Mutations in a minibinder against a JmjC domain-containing protein from Tremellales

The target was a Tremellales JmjC domain-containing protein, or possibly one domain of it: MSLRLSRAAFKASIGVQELGHHLVQSKLPFPLHFGRELVSHWSALTTWTLDDDLEGLKRDVGIDKSVEVELGKKGRGYLDKETSRVSMPFGLFIDAFLLNRIPSGSSATEIPSAYLAQSDILDSSPGLLDRIPPLEQYESGPQASLYRRTMWIGPKGSFTPFHRDPYHGIYTQILGNKTFHLVPPSAAKDLKLSTNPLQKNTSTVPSPVSEYFSTQSPSAEGEIQIERRRGDHLSDTTDALIEALRCDGSCVAQLGPGQSVLIPEGWYHSAEGGDGPGVGVNAWFR

The starting design was a 64-residue minibinder: SLADEMIDFLKELNSVPPEKRDEKFPKAREILLKNYNSPNREEIMAEFLEKMEEIVKELKEKNA

Here is the predicted structure of the unmutated complex.
């Protein structure tokens, strides 16, 4: 079975006033995919590269900075039941998990994957502020208020399950690629939300959309075609995902370096990393 | 080996409360600098990754 996904509406950039009008329009605000112009002034885009084995990033954070890392099996999200949280020095995290050069498919399935998810290292690493200065767009919400910025750093295939946040968000990819699947608030009934009061805004769907669907055709302008993977026991989850992805306004944003996605408050979204290491910054604002 | 030192350090670091982890900063820096100065850094990292399974196994609780 095939499903057509709309791409998030694309803009090269956006100004503060235009973003503000988008967020207060009478209809439900919808996601936007921004080009590289939005953050072209971020020196992180030229400093945090694989050309120097991320030495710029390690220097800006500090190699001995203790960070909390989620360890789990490849392809599992950082909220998976089998994931363990481990503290380690930032330099060790980068060298072992992002820069490791063990060929995929040999013994790599036995080596744990690591994801630095939702990290607040921006609060404790002053060198980062100059590399990724706040955007004026973070003040476009009705309260003109930036709430928090977080960093997301991981090897290829890192995954965040569907969830929603009580803030508008702009996520910016700095290194690598990331795919967002975004569905409107009305899709909540289709996402198998957790009954745990502490996780009520998070889906129990345990795996990325790419686990249940494969891309079957080249991307056309404005759309991506996906096909249900063969997997007999995935039926309830796959059916729920089909209903959520078919909701009016549901979309996909495939971000390269320097690209961003606007996630309006209340929209459910999941994220999955691409073929290499990823670094990104999320900003929540009102 | 330096990989063994890294594994032992991670076990030590994760055995203390988060508020006491600042006390490990000098040891973390020492281990990292030894690795950066090593001519066989990639071999050390590969060995470390293979041994990380031990840490993951020790951190896993019994599955329900």
């Amino acid at each position: 079975m095939s499903l057509r996904l709309s791409r998030a509406a694309f803009k090269a950039s956006i100004g503060v006033q235009e973003l503000g009008h988008h967020l207060v329009q009478s209809k439900l605000p919808f996601p936007l995919h921004f080009g590289r112009e939005l953050v072209s002034h971020w020196s992180a885009l030229t400093t945090w590269t694989l050309d120097d084995d991320l030495e710029g990033l390690k220097r800006d954070v500090g190699i001995d900075k203790s960070v909390e890392v989620e360890l789990g099996k490849k392809g599992r999200g950082y909220l998976d039941k089998e994931t363990s949280r481990v503290s380690m020095p930032f330099g060790l995290f980068i060298d072992a998990f992002l820069l490791n050069r063990i060929p995929s498919g040999s013994s790599a399935t036995e080596i744990p994957s690591a994801y630095l998810a939702q990290s607040d290292i921006l609060d404790s690493s002053p060198g980062l502020l100059d590399r990724i200065p706040p955007l004026e767009q973070y003040e476009s919400g009705p309260q003109a208020s930036l709430y928090r910025r977080t960093m997301w750093i991981g090897p290829k295939g890192s995954f965040t399950p569907f969830h929603r946040d009580p803030y508008h968000g702009i996520y910016t990819q700095i290194l690598g690629n990331k795919t967002f699947h975004l569905v409107p608030p009305s899709a909540a009934k289709d996402l198998k939300l957790s009954t745990n009061p502490l996780q009520k805004n998070t889906s129990t769907v345990p795996s990325p959309v790419s686990e249940y669907f494969s891309t079957q055709s080249p991307s056309a302008e404005g759309e991506i075609q996906i096909e249900r993977r063969r997997g007999d026991h995935l039926s309830d989850t796959t059916d729920a995902l089909i209903e959520a992805l078919r909701c009016d306004g549901s979309c996909v944003a495939q971000l390269g370096p320097g690209q961003s996605v606007l996630i309006p408050e209340g929209w459910y979204h999941s994220a999955e990393g691409g073929d290499g290491p990823g670094v990104g910054v999320n900003a929540w604002f009102r | 080996s330096l990989a063994d030192e890294m594994i032992d350090f991670l076990k030590e670091l994760n055995s203390v409360p988060p508020e006491k982890r600042d006390e490990k900063f000098p040891k973390a820096r020492e281990i990292l600098l030894k690795n950066y100065n090593s001519p066989n850094r990639e071999e050390i990292m590969a060995e470390f990754l293979e041994k990380m399974e031990e840490i993951v196994k020790e951190l896993k609780e019994k599955n329900a």

The binder's three helices covered a target site comprising the strand around Ser87 and Met88, the helix bearing Leu92, Asp95 and Phe97, and the loops around Asp64 and Asn100. All structures and binding outcomes here were computed, not measured. Each mutation was made in the best binder so far, called the parent sequence.

Arg29Trp replaced a helix 2 arginine that formed a salt bridge with target Asp64. With it, the binder was predicted to bind far less readily. No reliable pose emerged, possibly because the bulky, neutral indole could not replace the charge pair.

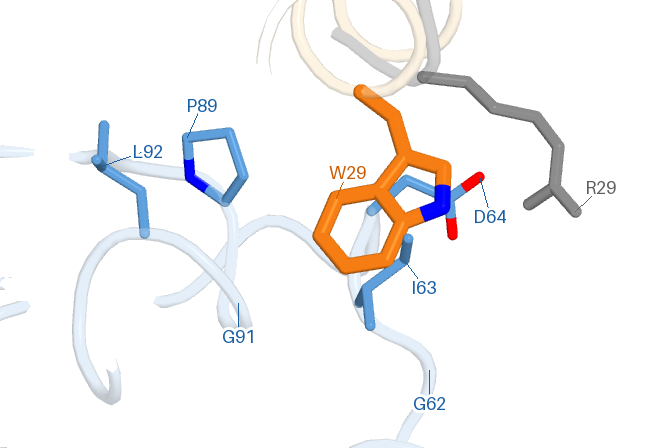
Arg29Trp overlaid on the parent pose near target Ile63, Asp64 and Pro89, with the old side chain gray, the new one orange and target residues blue. Here and below, any dashes link polar atoms that lie close in one sampled model; some don't hold up in repeat predictions, and the text doesn't count them.

Asn35Tyr changed a helix 2 residue that only grazed target Asp95. The mutant was predicted to gain a great deal of affinity and became the parent sequence. Tyr35 lay against Asp95, although binder Met45 lost contact with target Leu92. The larger ring probably covered surface that asparagine could scarcely reach.

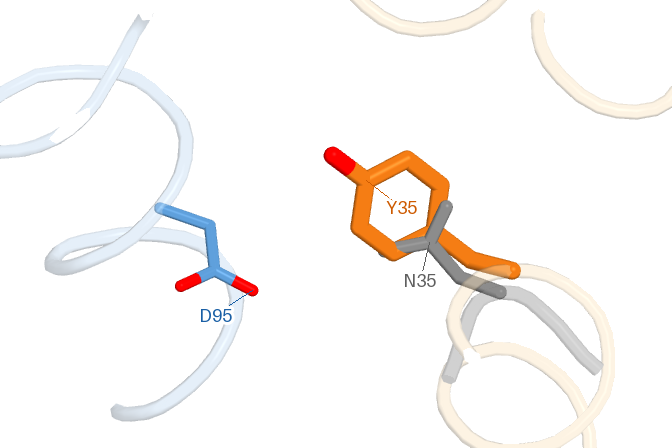
Asn35Tyr beside target Asp95.

Lys60Tyr removed a helix 3 lysine that hydrogen-bonded to the backbone of target Glu82. Its modelled influence on binding was about neutral, and it was not kept. Tyr60 met target Lys73 while binder Leu49 left target Asn100, suggesting an even exchange of contacts.

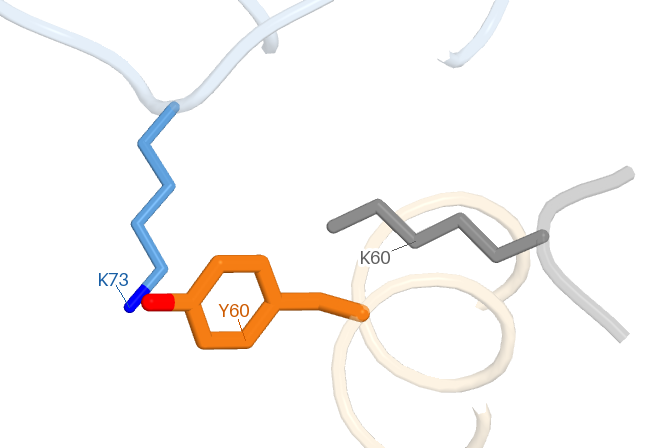
Lys60Tyr near target Lys73, with the parent overlaid on the mutant's pose.

Arg29Tyr exchanged the arginine that lay against target Asp64 and paired with its charge. In the prediction, the binder now engaged the target far less readily, and the parent sequence was retained. As with tryptophan, the mutant could not be placed with confidence, suggesting that an aromatic ring was a poor substitute for a flexible, positive side chain.

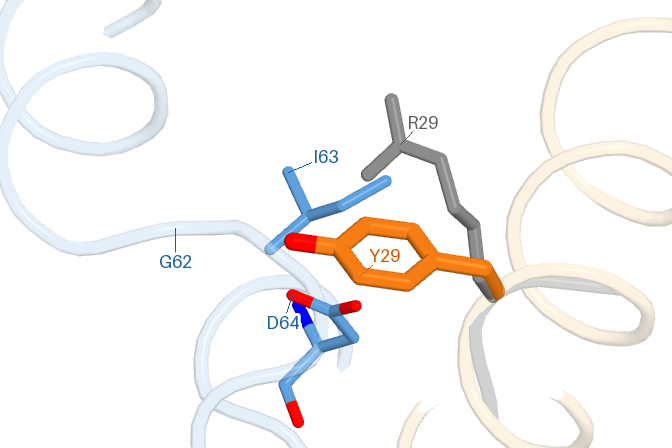
Arg29Tyr overlaid on the parent pose near target Gly62, Ile63 and Asp64.

Leu32Ala shortened a helix 2 side chain resting on target Ile63 and Leu92. The mutant was computed to lose much affinity and was discarded. Ala32 reached only Ile63, and binder Phe25 and Tyr36 lost contact with target Lys65 and Ile63, respectively. The cost may have come from this wider loosening along the target loop.

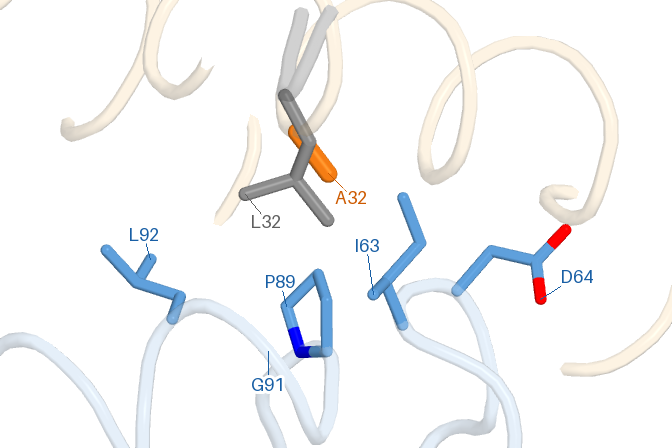
Leu32Ala among target Ile63, Pro89 and Leu92.

Phe9Pro replaced the helix 1 ring that sat on target Pro89. The mutation disfavored predicted binding and was dropped. Pro9 made no lasting contact, binder Leu13 left target Met88, and binder Arg21 lost its salt bridge to target Glu68. New contacts, including backbone hydrogen bonds from binder Asp22 and Glu23 to target Ser66, did not compensate. Besides removing the ring, proline may have distorted the helix, since it lacks a backbone amide hydrogen.

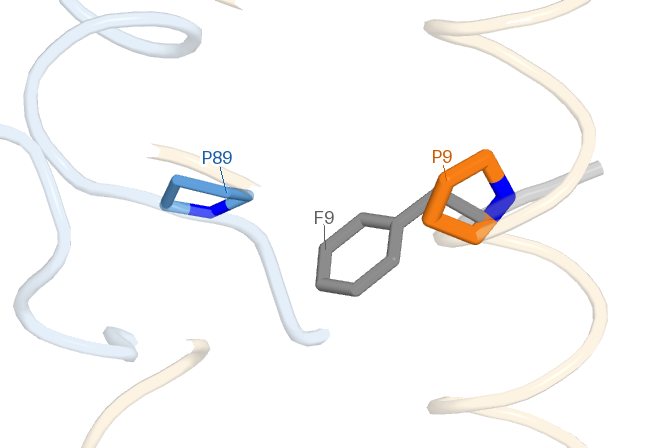
Phe9Pro beside target Pro89.

Arg29Pro put proline in place of the salt-bridge partner of target Asp64. The binder was now expected to bind less readily, so the parent sequence stood. Pro29 still touched Asp64 without a charge pair, while binder Ala28 no longer did. Loss of the salt bridge plausibly hurt all three replacements, with aromatic bulk perhaps adding to the larger penalties.

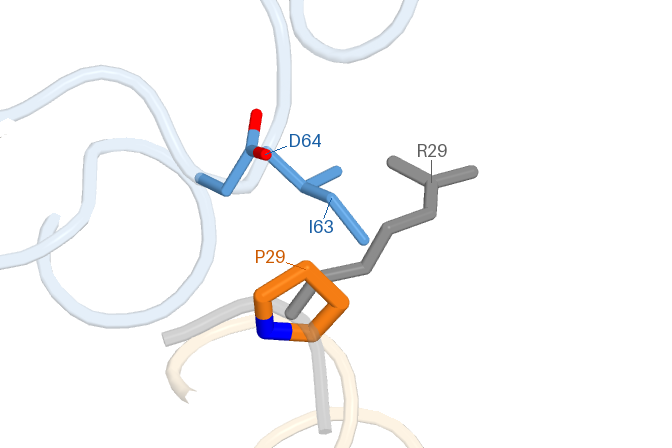
Arg29Pro beside target Ile63 and Asp64.

Leu32Ser placed a small polar residue where leucine contacted target Ile63 and Leu92. The mutant roughly kept the predicted affinity of the parent sequence and was not adopted. Like alanine, Ser32 reached only Ile63. Target Leu92 gained binder Met6 and Tyr35 as partners but lost binder Leu10 and Phe48, and Tyr35 hydrogen-bonded to target Asp95. This repacking may have compensated, but side-chain size alone could not explain why serine fared so differently from alanine.

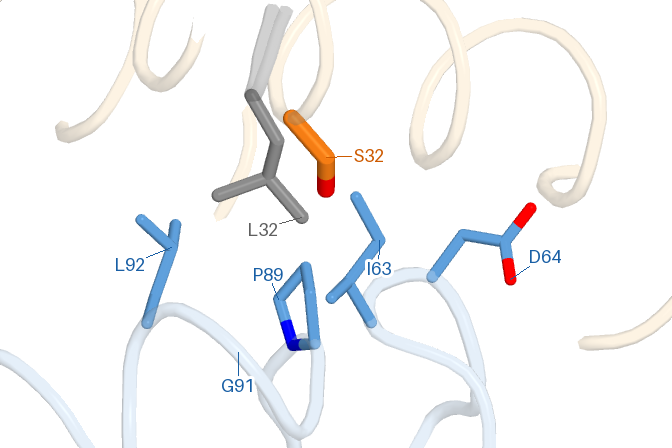
Leu32Ser among target Ile63, Pro89 and Leu92.

Leu49Glu altered a helix 3 leucine nestled among target Phe97, Asn100, Ile102 and Ile111. It strongly disfavored modelled binding and was rejected. No dependable pose was found, probably because burying a carboxylate in this largely hydrophobic patch would strip away its water without supplying a countercharge.

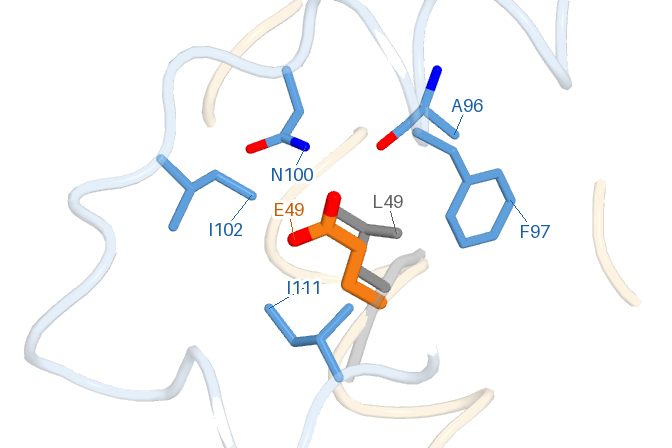
Leu49Glu overlaid on the parent pose among target Phe97, Asn100, Ile102 and Ile111.

Arg21Asn shortened a helix 2 residue that formed a salt bridge with target Glu68 and a hydrogen bond with target Ser87. The binder was predicted to bind much as before, and arginine was retained. Asn21 hydrogen-bonded to target Ser66 and Ser87, while binder Asn14 and Pro18 reached target Val86 and Glu68, respectively. These contacts apparently offset the lost charge pair.

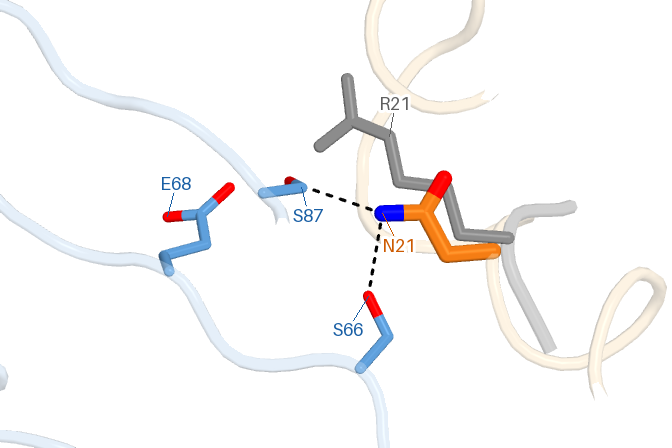
Arg21Asn near target Ser66, Glu68 and Ser87.

Met45Arg replaced a helix 3 methionine lying against target Asp95 and Ala96. The mutant lost computed affinity and was set aside. Arg45 kept both contacts and added a salt bridge to Asp95, but it also approached target Arg101, and binder Leu49 left target Ile102. Repulsion between the arginines may have outweighed the new pairing.

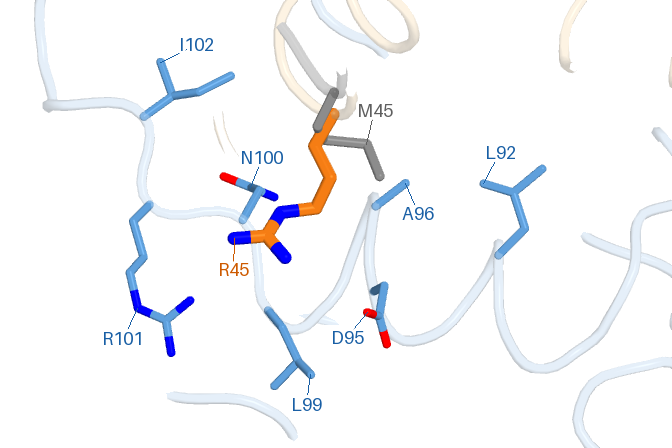
Met45Arg near target Asp95, Ala96 and Arg101.

Glu42Tyr changed a helix 3 residue in marginal contact with target Arg101. It had little influence on predicted binding and was not carried forward. Tyr42 rested on target Arg101 and Pro103, and binder Lys60 reached target Ser84, while binder Leu49 lost target Asn100. Added packing at this edge seemed to bring no net benefit.

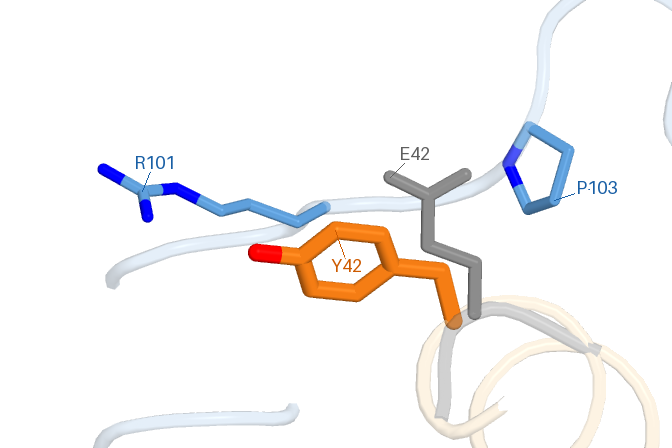
Glu42Tyr beside target Arg101 and Pro103.

Phe25Gly removed a helix 2 ring that lay across target Asp64, Lys65 and Ser66. The binder was now predicted to bind more readily, and this mutant, still carrying Tyr35, became the parent sequence. Gly25 only brushed Asp64, but binder Asp22 gained a salt bridge to target Lys65, while binder Leu49 lost target Ile102. Removing a hydrophobic ring from this polar surface may have allowed the charges to meet.

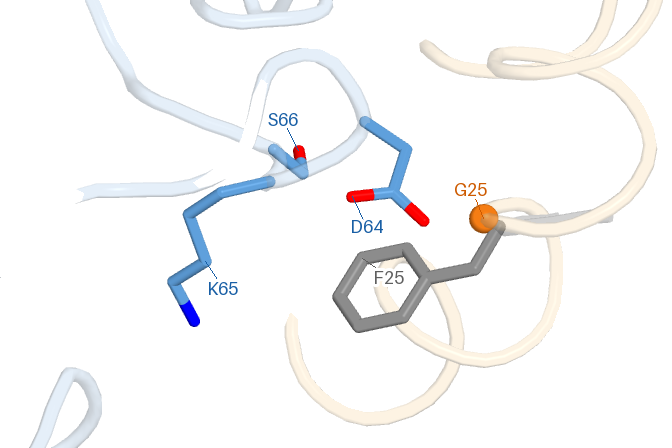
Phe25Gly beside target Asp64, Lys65 and Ser66.

Leu10Lys replaced a helix 1 leucine in contact with target Met88 and Leu92. The mutant showed a large loss of modelled affinity and was not kept. Lys10 merely skimmed target Ser87, and the losses elsewhere included the hydrogen bond from binder Tyr36 to target Asp95. The charged amine was probably ill suited to the two nonpolar side chains that leucine had covered.

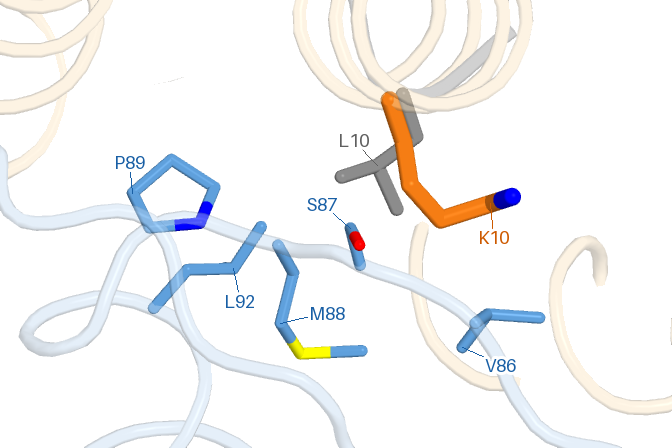
Leu10Lys near target Ser87, Met88 and Leu92.

Met45Asp introduced an acid where methionine touched target Asp95 and Ala96. Its computed effect on binding was roughly neutral, and methionine stayed. Asp45 instead contacted target Asn100 and Ile102 and hydrogen-bonded to the backbone of target Arg101. Binder Arg41 also came against Arg101, so a nearby like charge was not always accompanied by a net loss. The new contacts may have balanced both that repulsion and the lost packing.

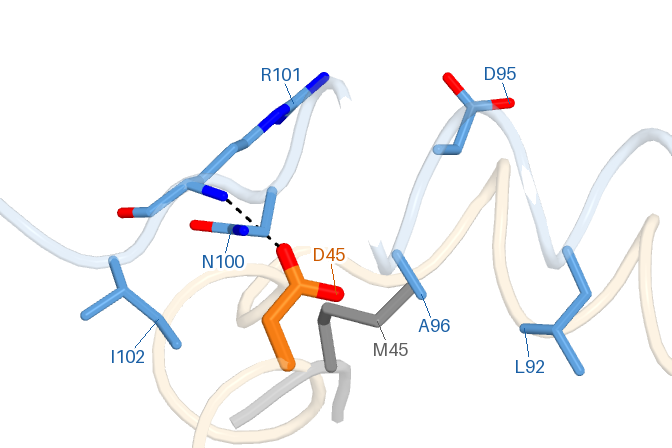
Met45Asp near target Asp95, Asn100, Arg101 and Ile102.

Glu53Thr altered a helix 3 residue that lightly touched target Glu110, Ile111 and Pro112. The mutant was expected to keep about the same affinity and did not replace the parent sequence. Thr53 hydrogen-bonded to the backbone of Glu110, while binder Lys60 lost its salt bridge to target Glu82, perhaps cancelling the gain.

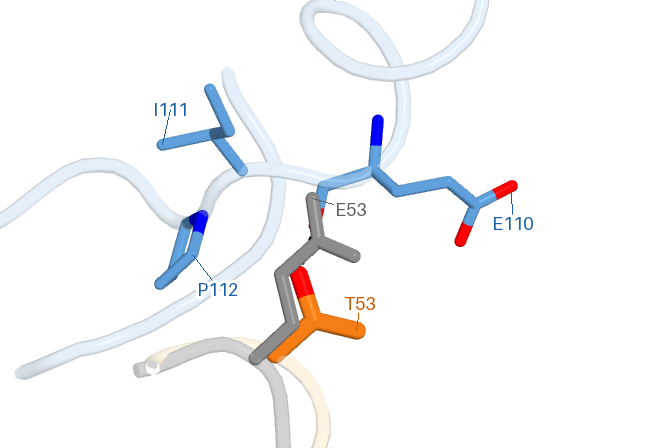
Glu53Thr beside target Glu110, Ile111 and Pro112.

The best design overall was Phe25Gly/Asn35Tyr, which had a confidently modelled interface and was predicted to bind far better than the starting design: SLADEMIDFLKELNSVPPEKRDEKGPKAREILLKYYNSPNREEIMAEFLEKMEEIVKELKEKNA

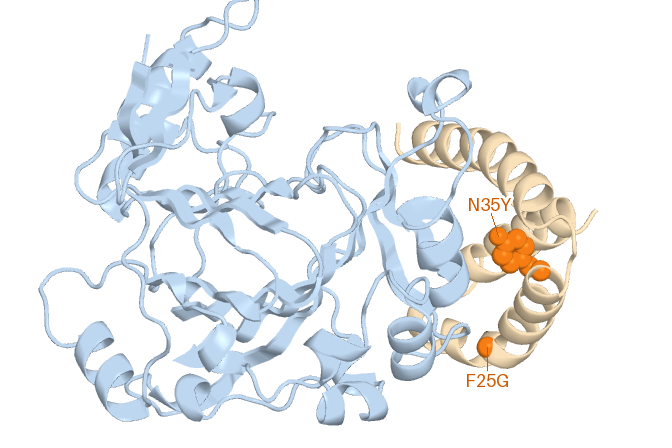
The whole Phe25Gly/Asn35Tyr complex, with the target pale blue, the binder pale orange and the changed residues as orange spheres.

Against this target, the predictions favored hydrophobic anchors flanked by polar pairings. Binder Leu10 covered target Met88 and Leu92, binder Leu49 met target Phe97 and Ile111, and binder Phe9 sat on target Pro89. On helix 2, they favored arginine at 29 opposite target Asp64, tyrosine at 35 against target Asp95, and glycine over phenylalanine at 25. Leucine or serine served at 32, whereas alanine did not. Binder positions 21, 42, 53 and 60 each tolerated the one alternative tried, and 45 accepted aspartate. The predictions argued against lysine at 10, glutamate at 49, arginine at 45, aromatic rings at 29, and proline at helical positions 9 and 29.